# Designing a minibinder for a Transposase IS200-like domain-containing protein

The target is a Transposase IS200-like domain-containing protein from Candidatus Roizmanbacteria.

Target sequence: MLKDCTTGTSYYIKCTTKHYIALFSSAALCIQMIQLMKFYQYQSFGKSFSRALYVQDAPRIPLACIHAYCLLPYEYHMLIQQKSHLGIVTFVRQCNEAITRYYNLLFKHTGRIFDKELTCLEIPLLSTEQVKNSIHELPFYALPPSIPYSWKQYPWSSRHEPIQIAGE

Starting binder: RVEALVFRELATPAAIENAVARARSPSDFSDPSSEQGRRLRRFLRDVLEYAPERLTPEQRRVIEEYLARR

Here is the predicted structure of the unmutated complex.
Amino acid sequence: MLKDCTTGTSYYIKCTTKHYIALFSSAALCIQMIQLMKFYQYQSFGKSFSRALYVQDAPRIPLACIHAYCLLPYEYHMLIQQKSHLGIVTFVRQCNEAITRYYNLLFKHTGRIFDKELTCLEIPLLSTEQVKNSIHELPFYALPPSIPYSWKQYPWSSRHEPIQIAGE
Amino acid sequence: RVEALVFRELATPAAIENAVARARSPSDFSDPSSEQGRRLRRFLRDVLEYAPERLTPEQRRVIEEYLARR
Repeated sequence: MLKDCTTGTSYYIKCTTKHYIALFSSAALCIQMIQLMKFYQYQSFGKSFSRALYVQDAPRIPLACIHAYCLLPYEYHMLIQQKSHLGIVTFVRQCNEAITRYYNLLFKHTGRIFDKELTCLEIPLLSTEQVKNSIHELPFYALPPSIPYSWKQYPWSSRHEPIQIAGE
Repeated sequence: RVEALVFRELATPAAIENAVARARSPSDFSDPSSEQGRRLRRFLRDVLEYAPERLTPEQRRVIEEYLARR
């Protein structure tokens, strides 16, 4: 379970949608998910993304740091490092709940959109660069030829749009 | 072996189907010294090594024929 993650350790995470929900075939939902991931890397103190009014003076306490991600139509992949106790489980729950609400509103759907089980693999420090590269190469393998981008130009990954707490 | 576990999560049915389709009609992937050719060959070898049970007999034959070509 994600609740058993160790602070300071990096994990590979894969979440998949129900087979009939092509969540990230919509550019609007991809953009929204990236914004949610940026927001929920920090403790939100009970505020949702849609109601967030940033208190300019409030400190930002990190939950997790996303080192790599890729959004594909039926799934997303991340290399993510836990920064606070329960940080990864809180981050994933908040992002999945928020994107589910947006999807359900837009498509007049009710209920869950993600599969119950997800993949979580602890990644040793020496393997993190290889895993990051594999996530960035996913569009080469996973996208059908009918997708209008070349795999290097696929916009919905950290190869194109990085997410960082600090510059790297 | 975490690399093999991660590879198995990346090698979805769609990814395998796409790679096999390129092995049938390589065109831009026919040059083994090109970046795209090297990536395709590496991926197909990794499927044979780490996830061979995900291949139909026809898909396996296509992969093996493609990898055997010079």

Every structure and outcome here comes from computation, not from measurement.

## 1. A14V

What does a larger side chain do at Ala14, in the binder's second helix? A14V ranks level with the starting design, which remains the reference, the best design so far. Alanine grazes the target's Tyr141 and valine grazes its Ala142, so neither is much engaged.

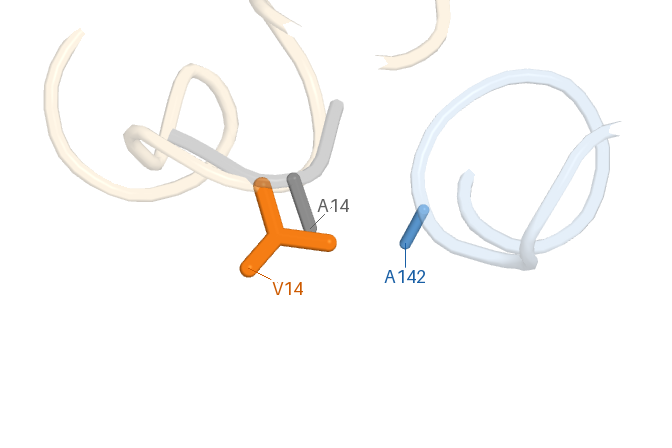
A14V beside the target's Ala142, with the old side chain gray, the new one orange and target residues blue. Throughout, dashed lines are the polar contacts of just the one model drawn; only those that persist from model to model count as bonds in the text.

## 2. F43M

Can flexible methionine replace Phe43 in the binder's third helix? F43M leaves predicted binding about the same and is set aside. Both side chains rest against the target's Tyr141, suggesting that this contact needs no aromatic ring.

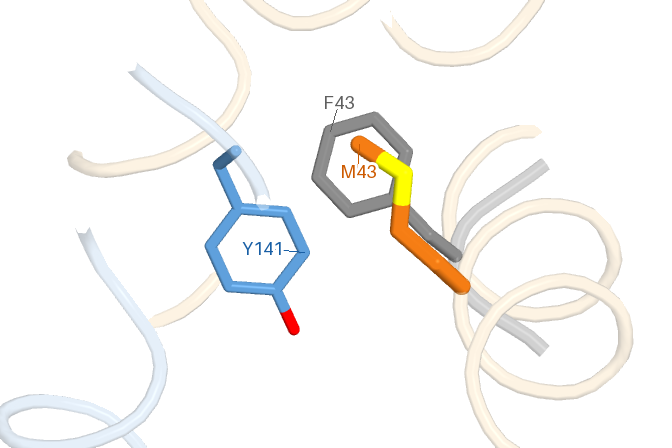
F43M with the target's Tyr141.

## 3. Q36L

How does hydrophobic leucine compare with the binder's Gln36, also in the third helix? Q36L brings no predicted gain or loss, and the reference stands. Either residue lies against the target's Phe140, so the amide appears dispensable.

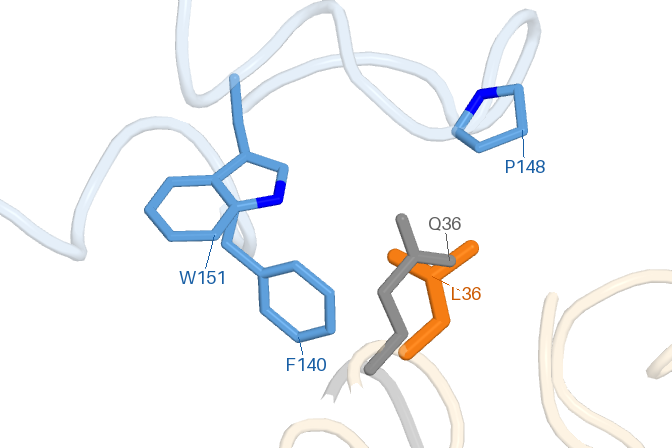
Q36L with the target's Phe140, Pro148 and Trp151.

## 4. F43Y

What if the binder's Phe43 acquires a hydroxyl group? F43Y ranks alongside the reference and is not kept. Tyrosine meets the target's Tyr141 as phenylalanine does, with no new hydrogen bond to the target.

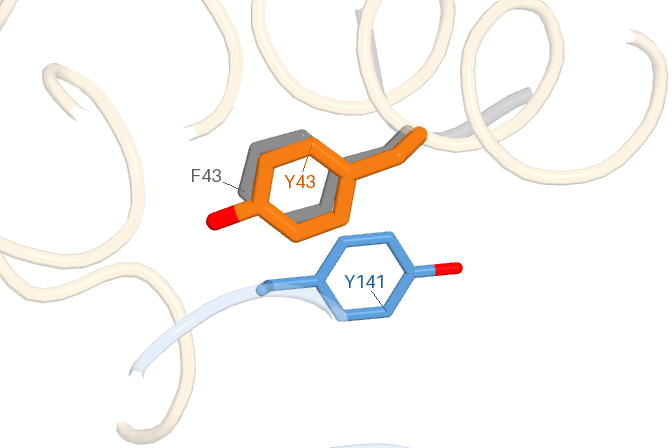
F43Y with the target's Tyr141.

## 5. E9H

Can histidine stand in for Glu9 in the binder's first helix? E9H is predicted to weaken binding, so glutamate stays. Histidine preserves the hydrogen bond to the target's Thr119 and the backbone hydrogen bond with Lys14, but loses the salt bridge and packing with that lysine. The missing negative charge is the likely cost.

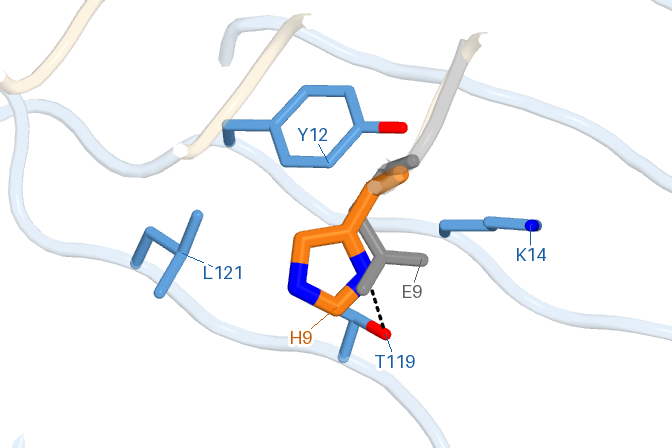
E9H with the target's Tyr12, Lys14, Thr119 and Leu121.

## 6. L10V

What happens when Leu10, in the binder's first helix, is shortened? L10V makes little predicted difference and is not adopted. Leucine touches the target's Ser134 and Leu138, while valine reaches only Leu138. Leucine's contact with the serine may be worth little, or small gains elsewhere may offset its loss.

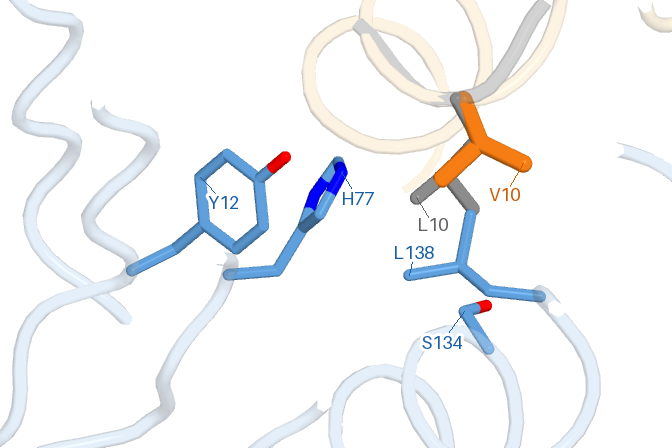
L10V with the target's Tyr12, His77, Ser134 and Leu138.

## 7. E35Q

Does Glu35, in the binder's third helix, need its charge? E35Q ranks about the same, leaving the reference in place. A salt bridge to the target's Lys152 becomes a hydrogen bond, which seems an adequate replacement here.

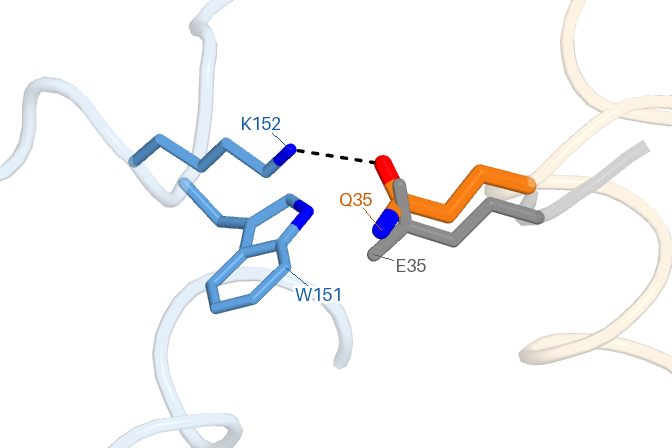
E35Q with the target's Trp151 and Lys152.

## 8. L5M

What does a longer side chain do at Leu5 in the binder's first helix? L5M is expected neither to help nor to hurt, and leucine stays. Methionine settles against the target's Leu121, which leucine only brushes, but the fuller contact brings no evident benefit.

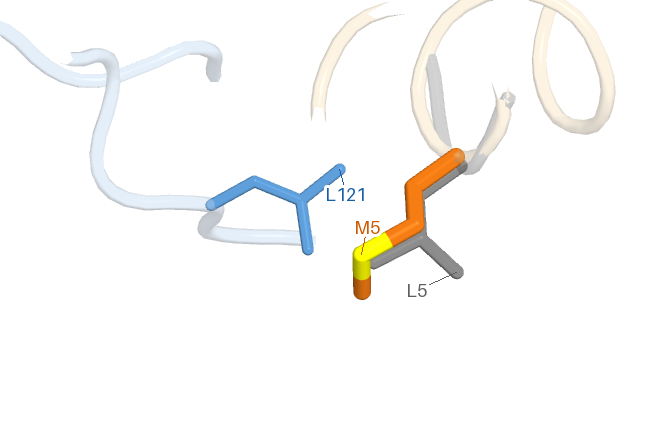
L5M with the target's Leu121.

## 9. L10P

How does proline fare in place of the binder's Leu10? L10P is a large predicted loss and is discarded. Leucine sits against the target's Ser134 and Leu138, whereas this candidate cannot be placed on the target with confidence. Proline lacks a backbone amide hydrogen and probably disrupts the first helix.

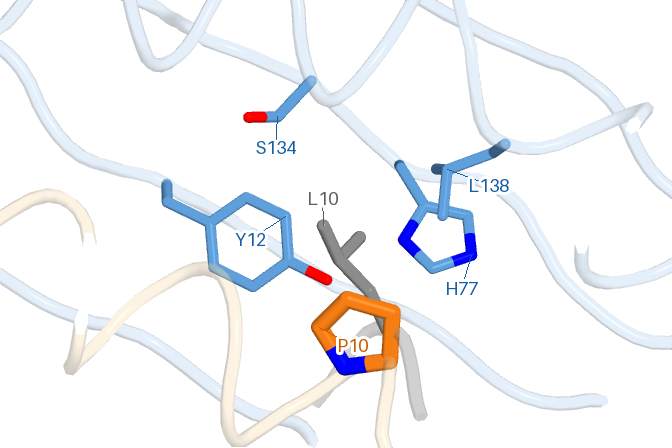
L10P with the target's Tyr12, His77, Ser134 and Leu138.

## 10. T12Y

What comes of an aromatic ring at Thr12, in the loop after the binder's first helix? T12Y ranks lower and is dropped. Threonine skims the target's Lys14 and Glu75, while tyrosine presses against Leu72, Glu75 and Ala142. The added contacts do not explain the loss, but they show that touching more of the target is no guarantee of improvement.

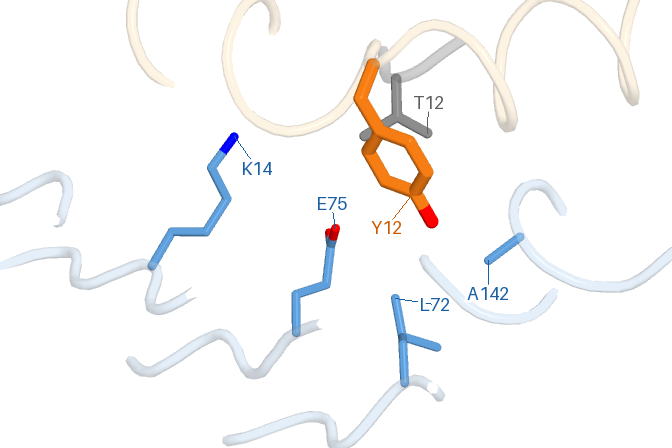
T12Y with the target's Lys14, Leu72, Glu75 and Ala142.

## 11. R22V

Can valine replace Arg22 in the binder's second helix? R22V is expected to hurt, so arginine remains. It only grazes the target's Pro145, and valine has no consistent partner. The binder's Phe29 also loses contact with the target's Phe140. The cause may be indirect, since valine suits helices less well than arginine does.

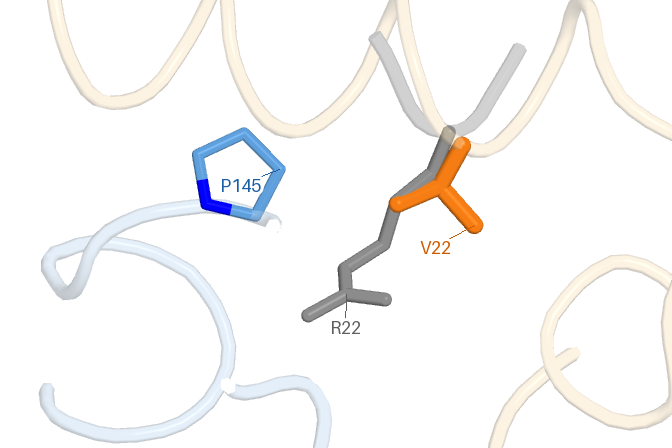
R22V with the target's Pro145.

## 12. L40W

What does tryptophan do in place of Leu40 in the binder's third helix? L40W is predicted to bind more tightly and becomes the reference. Leucine contacts the target's Phe140, while tryptophan spans both Phe140 and Tyr141. Its broad ring plausibly covers this aromatic patch more fully.

Elsewhere, the binder's Phe29 leaves Phe140, and its Asn18 loses a hydrogen bond to the backbone of Ala142. The binder's Val6 and Leu10 pick up the target's Val131 and Tyr12, respectively, but they also do so in some candidates that rank lower.

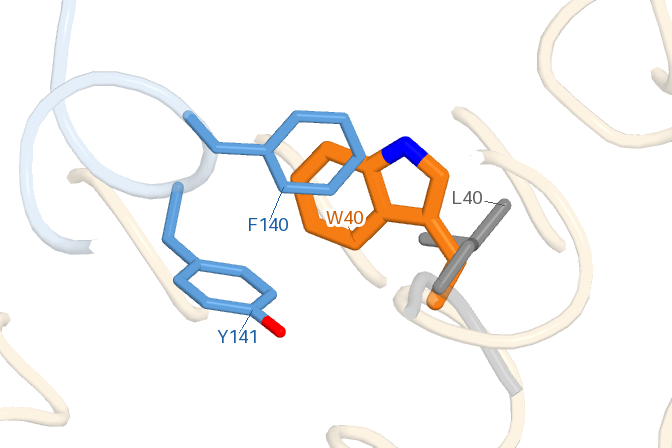
L40W with the target's Phe140 and Tyr141.

## 13. R39W

How does tryptophan fare next door, at the binder's Arg39? R39W is predicted to bind far more weakly, and the L40W reference stands. Tryptophan still meets the target's Phe140 and Trp151, but merely lies against Glu137, where arginine forms a salt bridge. Arginine probably fits because it offers both a long stem for the rings and a positive tip for the glutamate.

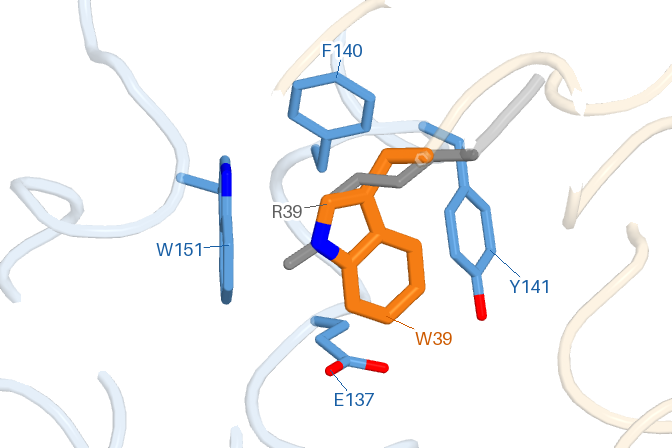
R39W with the target's Glu137, Phe140, Tyr141 and Trp151.

## 14. L10Q

What if the binder's Leu10 becomes polar glutamine? L10Q is a predicted gain, making L40W/L10Q the reference. Glutamine retains leucine's packing against the target's Tyr12, Ser134 and Leu138, and adds hydrogen bonds to Tyr12 and Ser134. Pairing with these hydroxyl-bearing residues likely outweighs the contact lost between the binder's Val6 and the target's Val131.

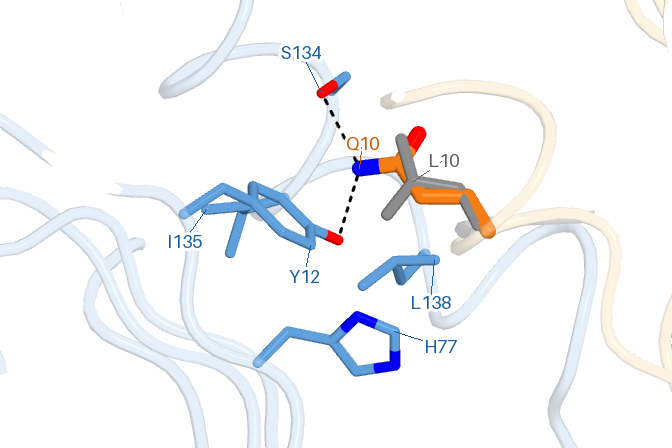
L10Q with the target's Tyr12, His77, Ser134, Ile135 and Leu138.

## 15. A14D

What does a negative charge do at the binder's Ala14? A14D ranks lower and is not kept. Like alanine, aspartate only brushes the target's Tyr141 and Ala142. However, the binder's Gln10 loses its hydrogen bond to Tyr12, and its Glu9 no longer packs against Lys14. Since valine was tolerated earlier, an unpaired charge is a likelier culprit than size.

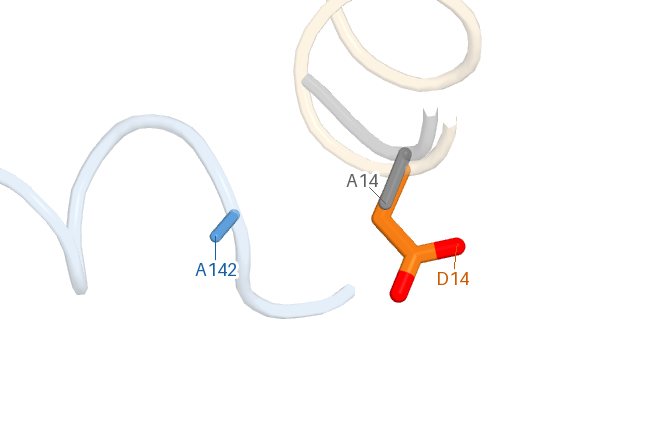
A14D with the target's Ala142.

## 16. F29Y

Does a hydroxyl group matter on the binder's loop residue Phe29? F29Y leaves the ranking essentially unchanged, and phenylalanine stays. Neither ring holds a lasting contact with the target in this background, which probably explains the indifference.

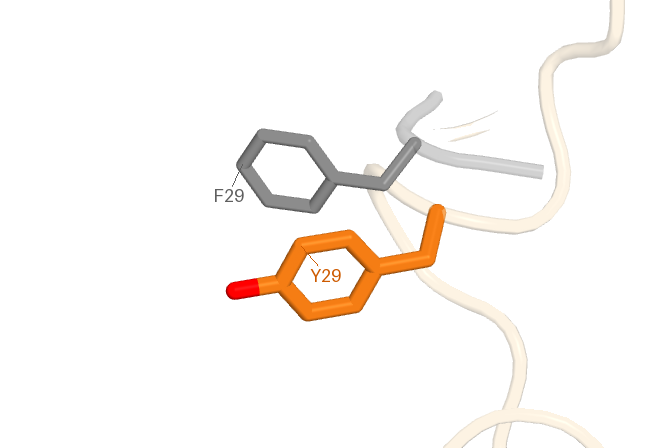
F29Y, with no target residue near enough to be drawn.

## 17. Q10N

Can the shorter amide asparagine replace the binder's Gln10? Q10N is predicted to weaken binding, so glutamine stays. Asparagine keeps the hydrogen bond to the target's Tyr12 and the contact with Leu138, but loses the bond to Ser134 and the packing against both Tyr12 and Ser134. Glutamine's advantage seems to require reach as well as polarity.

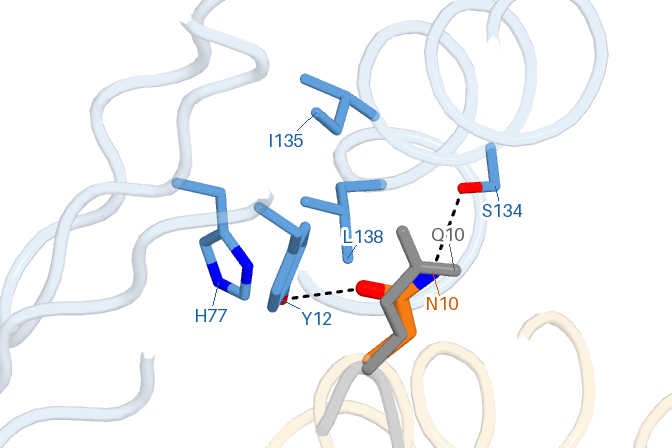
Q10N with the target's Tyr12, His77, Ser134, Ile135 and Leu138.

## 18. N18E

How does glutamate compare with Asn18 in the binder's second helix? N18E is a predicted loss, and the reference holds. Asparagine hydrogen-bonds to the target's backbone at Tyr141 and Leu143, while glutamate finds no stable contact. It is longer and cannot donate hydrogen bonds when charged, and either difference could matter. The binder's Gln10 also loses its bond to Tyr12, and its Glu9 its packing against Lys14.

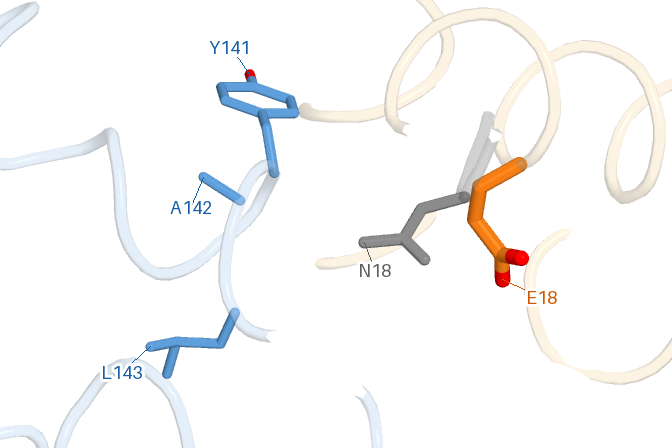
N18E with the target's Tyr141, Ala142 and Leu143.

## The resulting design

The best design overall is L40W/L10Q. It ranks far higher than the starting binder, and its interface is predicted with confidence.

Final binder: RVEALVFREQATPAAIENAVARARSPSDFSDPSSEQGRRWRRFLRDVLEYAPERLTPEQRRVIEEYLARR

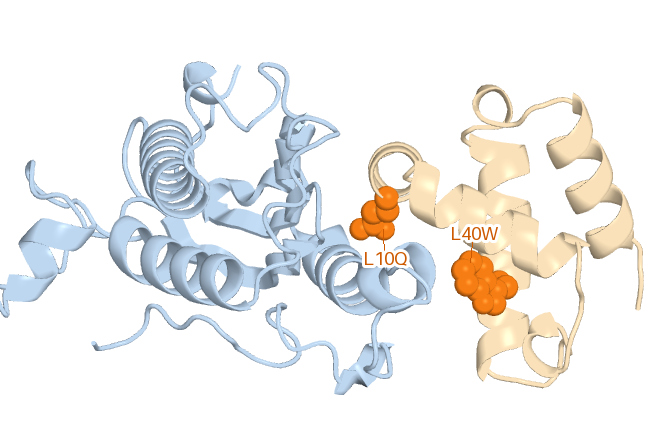
The whole final complex, with the target pale blue, the binder pale orange and the substituted side chains as orange spheres.

## What this target wants from a binder

The predictions favor broad coverage of the target's Phe140 and Tyr141, best supplied here by the binder's Trp40. Binder residues Ala15, Gln36 and Phe43 also meet this patch. Leucine serves about equally well at position 36, as do methionine and tyrosine at 43.

They also favor closely matched polar side chains on the binder. Glu9 supplies a negative charge for the target's Lys14, and Arg39 a positive one for Glu137. Gln10 has the length to hydrogen-bond with both Tyr12 and Ser134, and the compact amide of Asn18 suits the target's backbone at Tyr141 and Leu143. The binder's Val2, Leu5 and Val6 add hydrophobic contacts, while position 35 accepts glutamate or glutamine opposite the target's Lys152.

Above all, the predictions argue against proline at binder position 10 and against trading Arg39 for tryptophan. They also disfavor histidine at 9, shortening Gln10 to asparagine, tyrosine at 12, aspartate at 14, glutamate at 18 and valine at 22.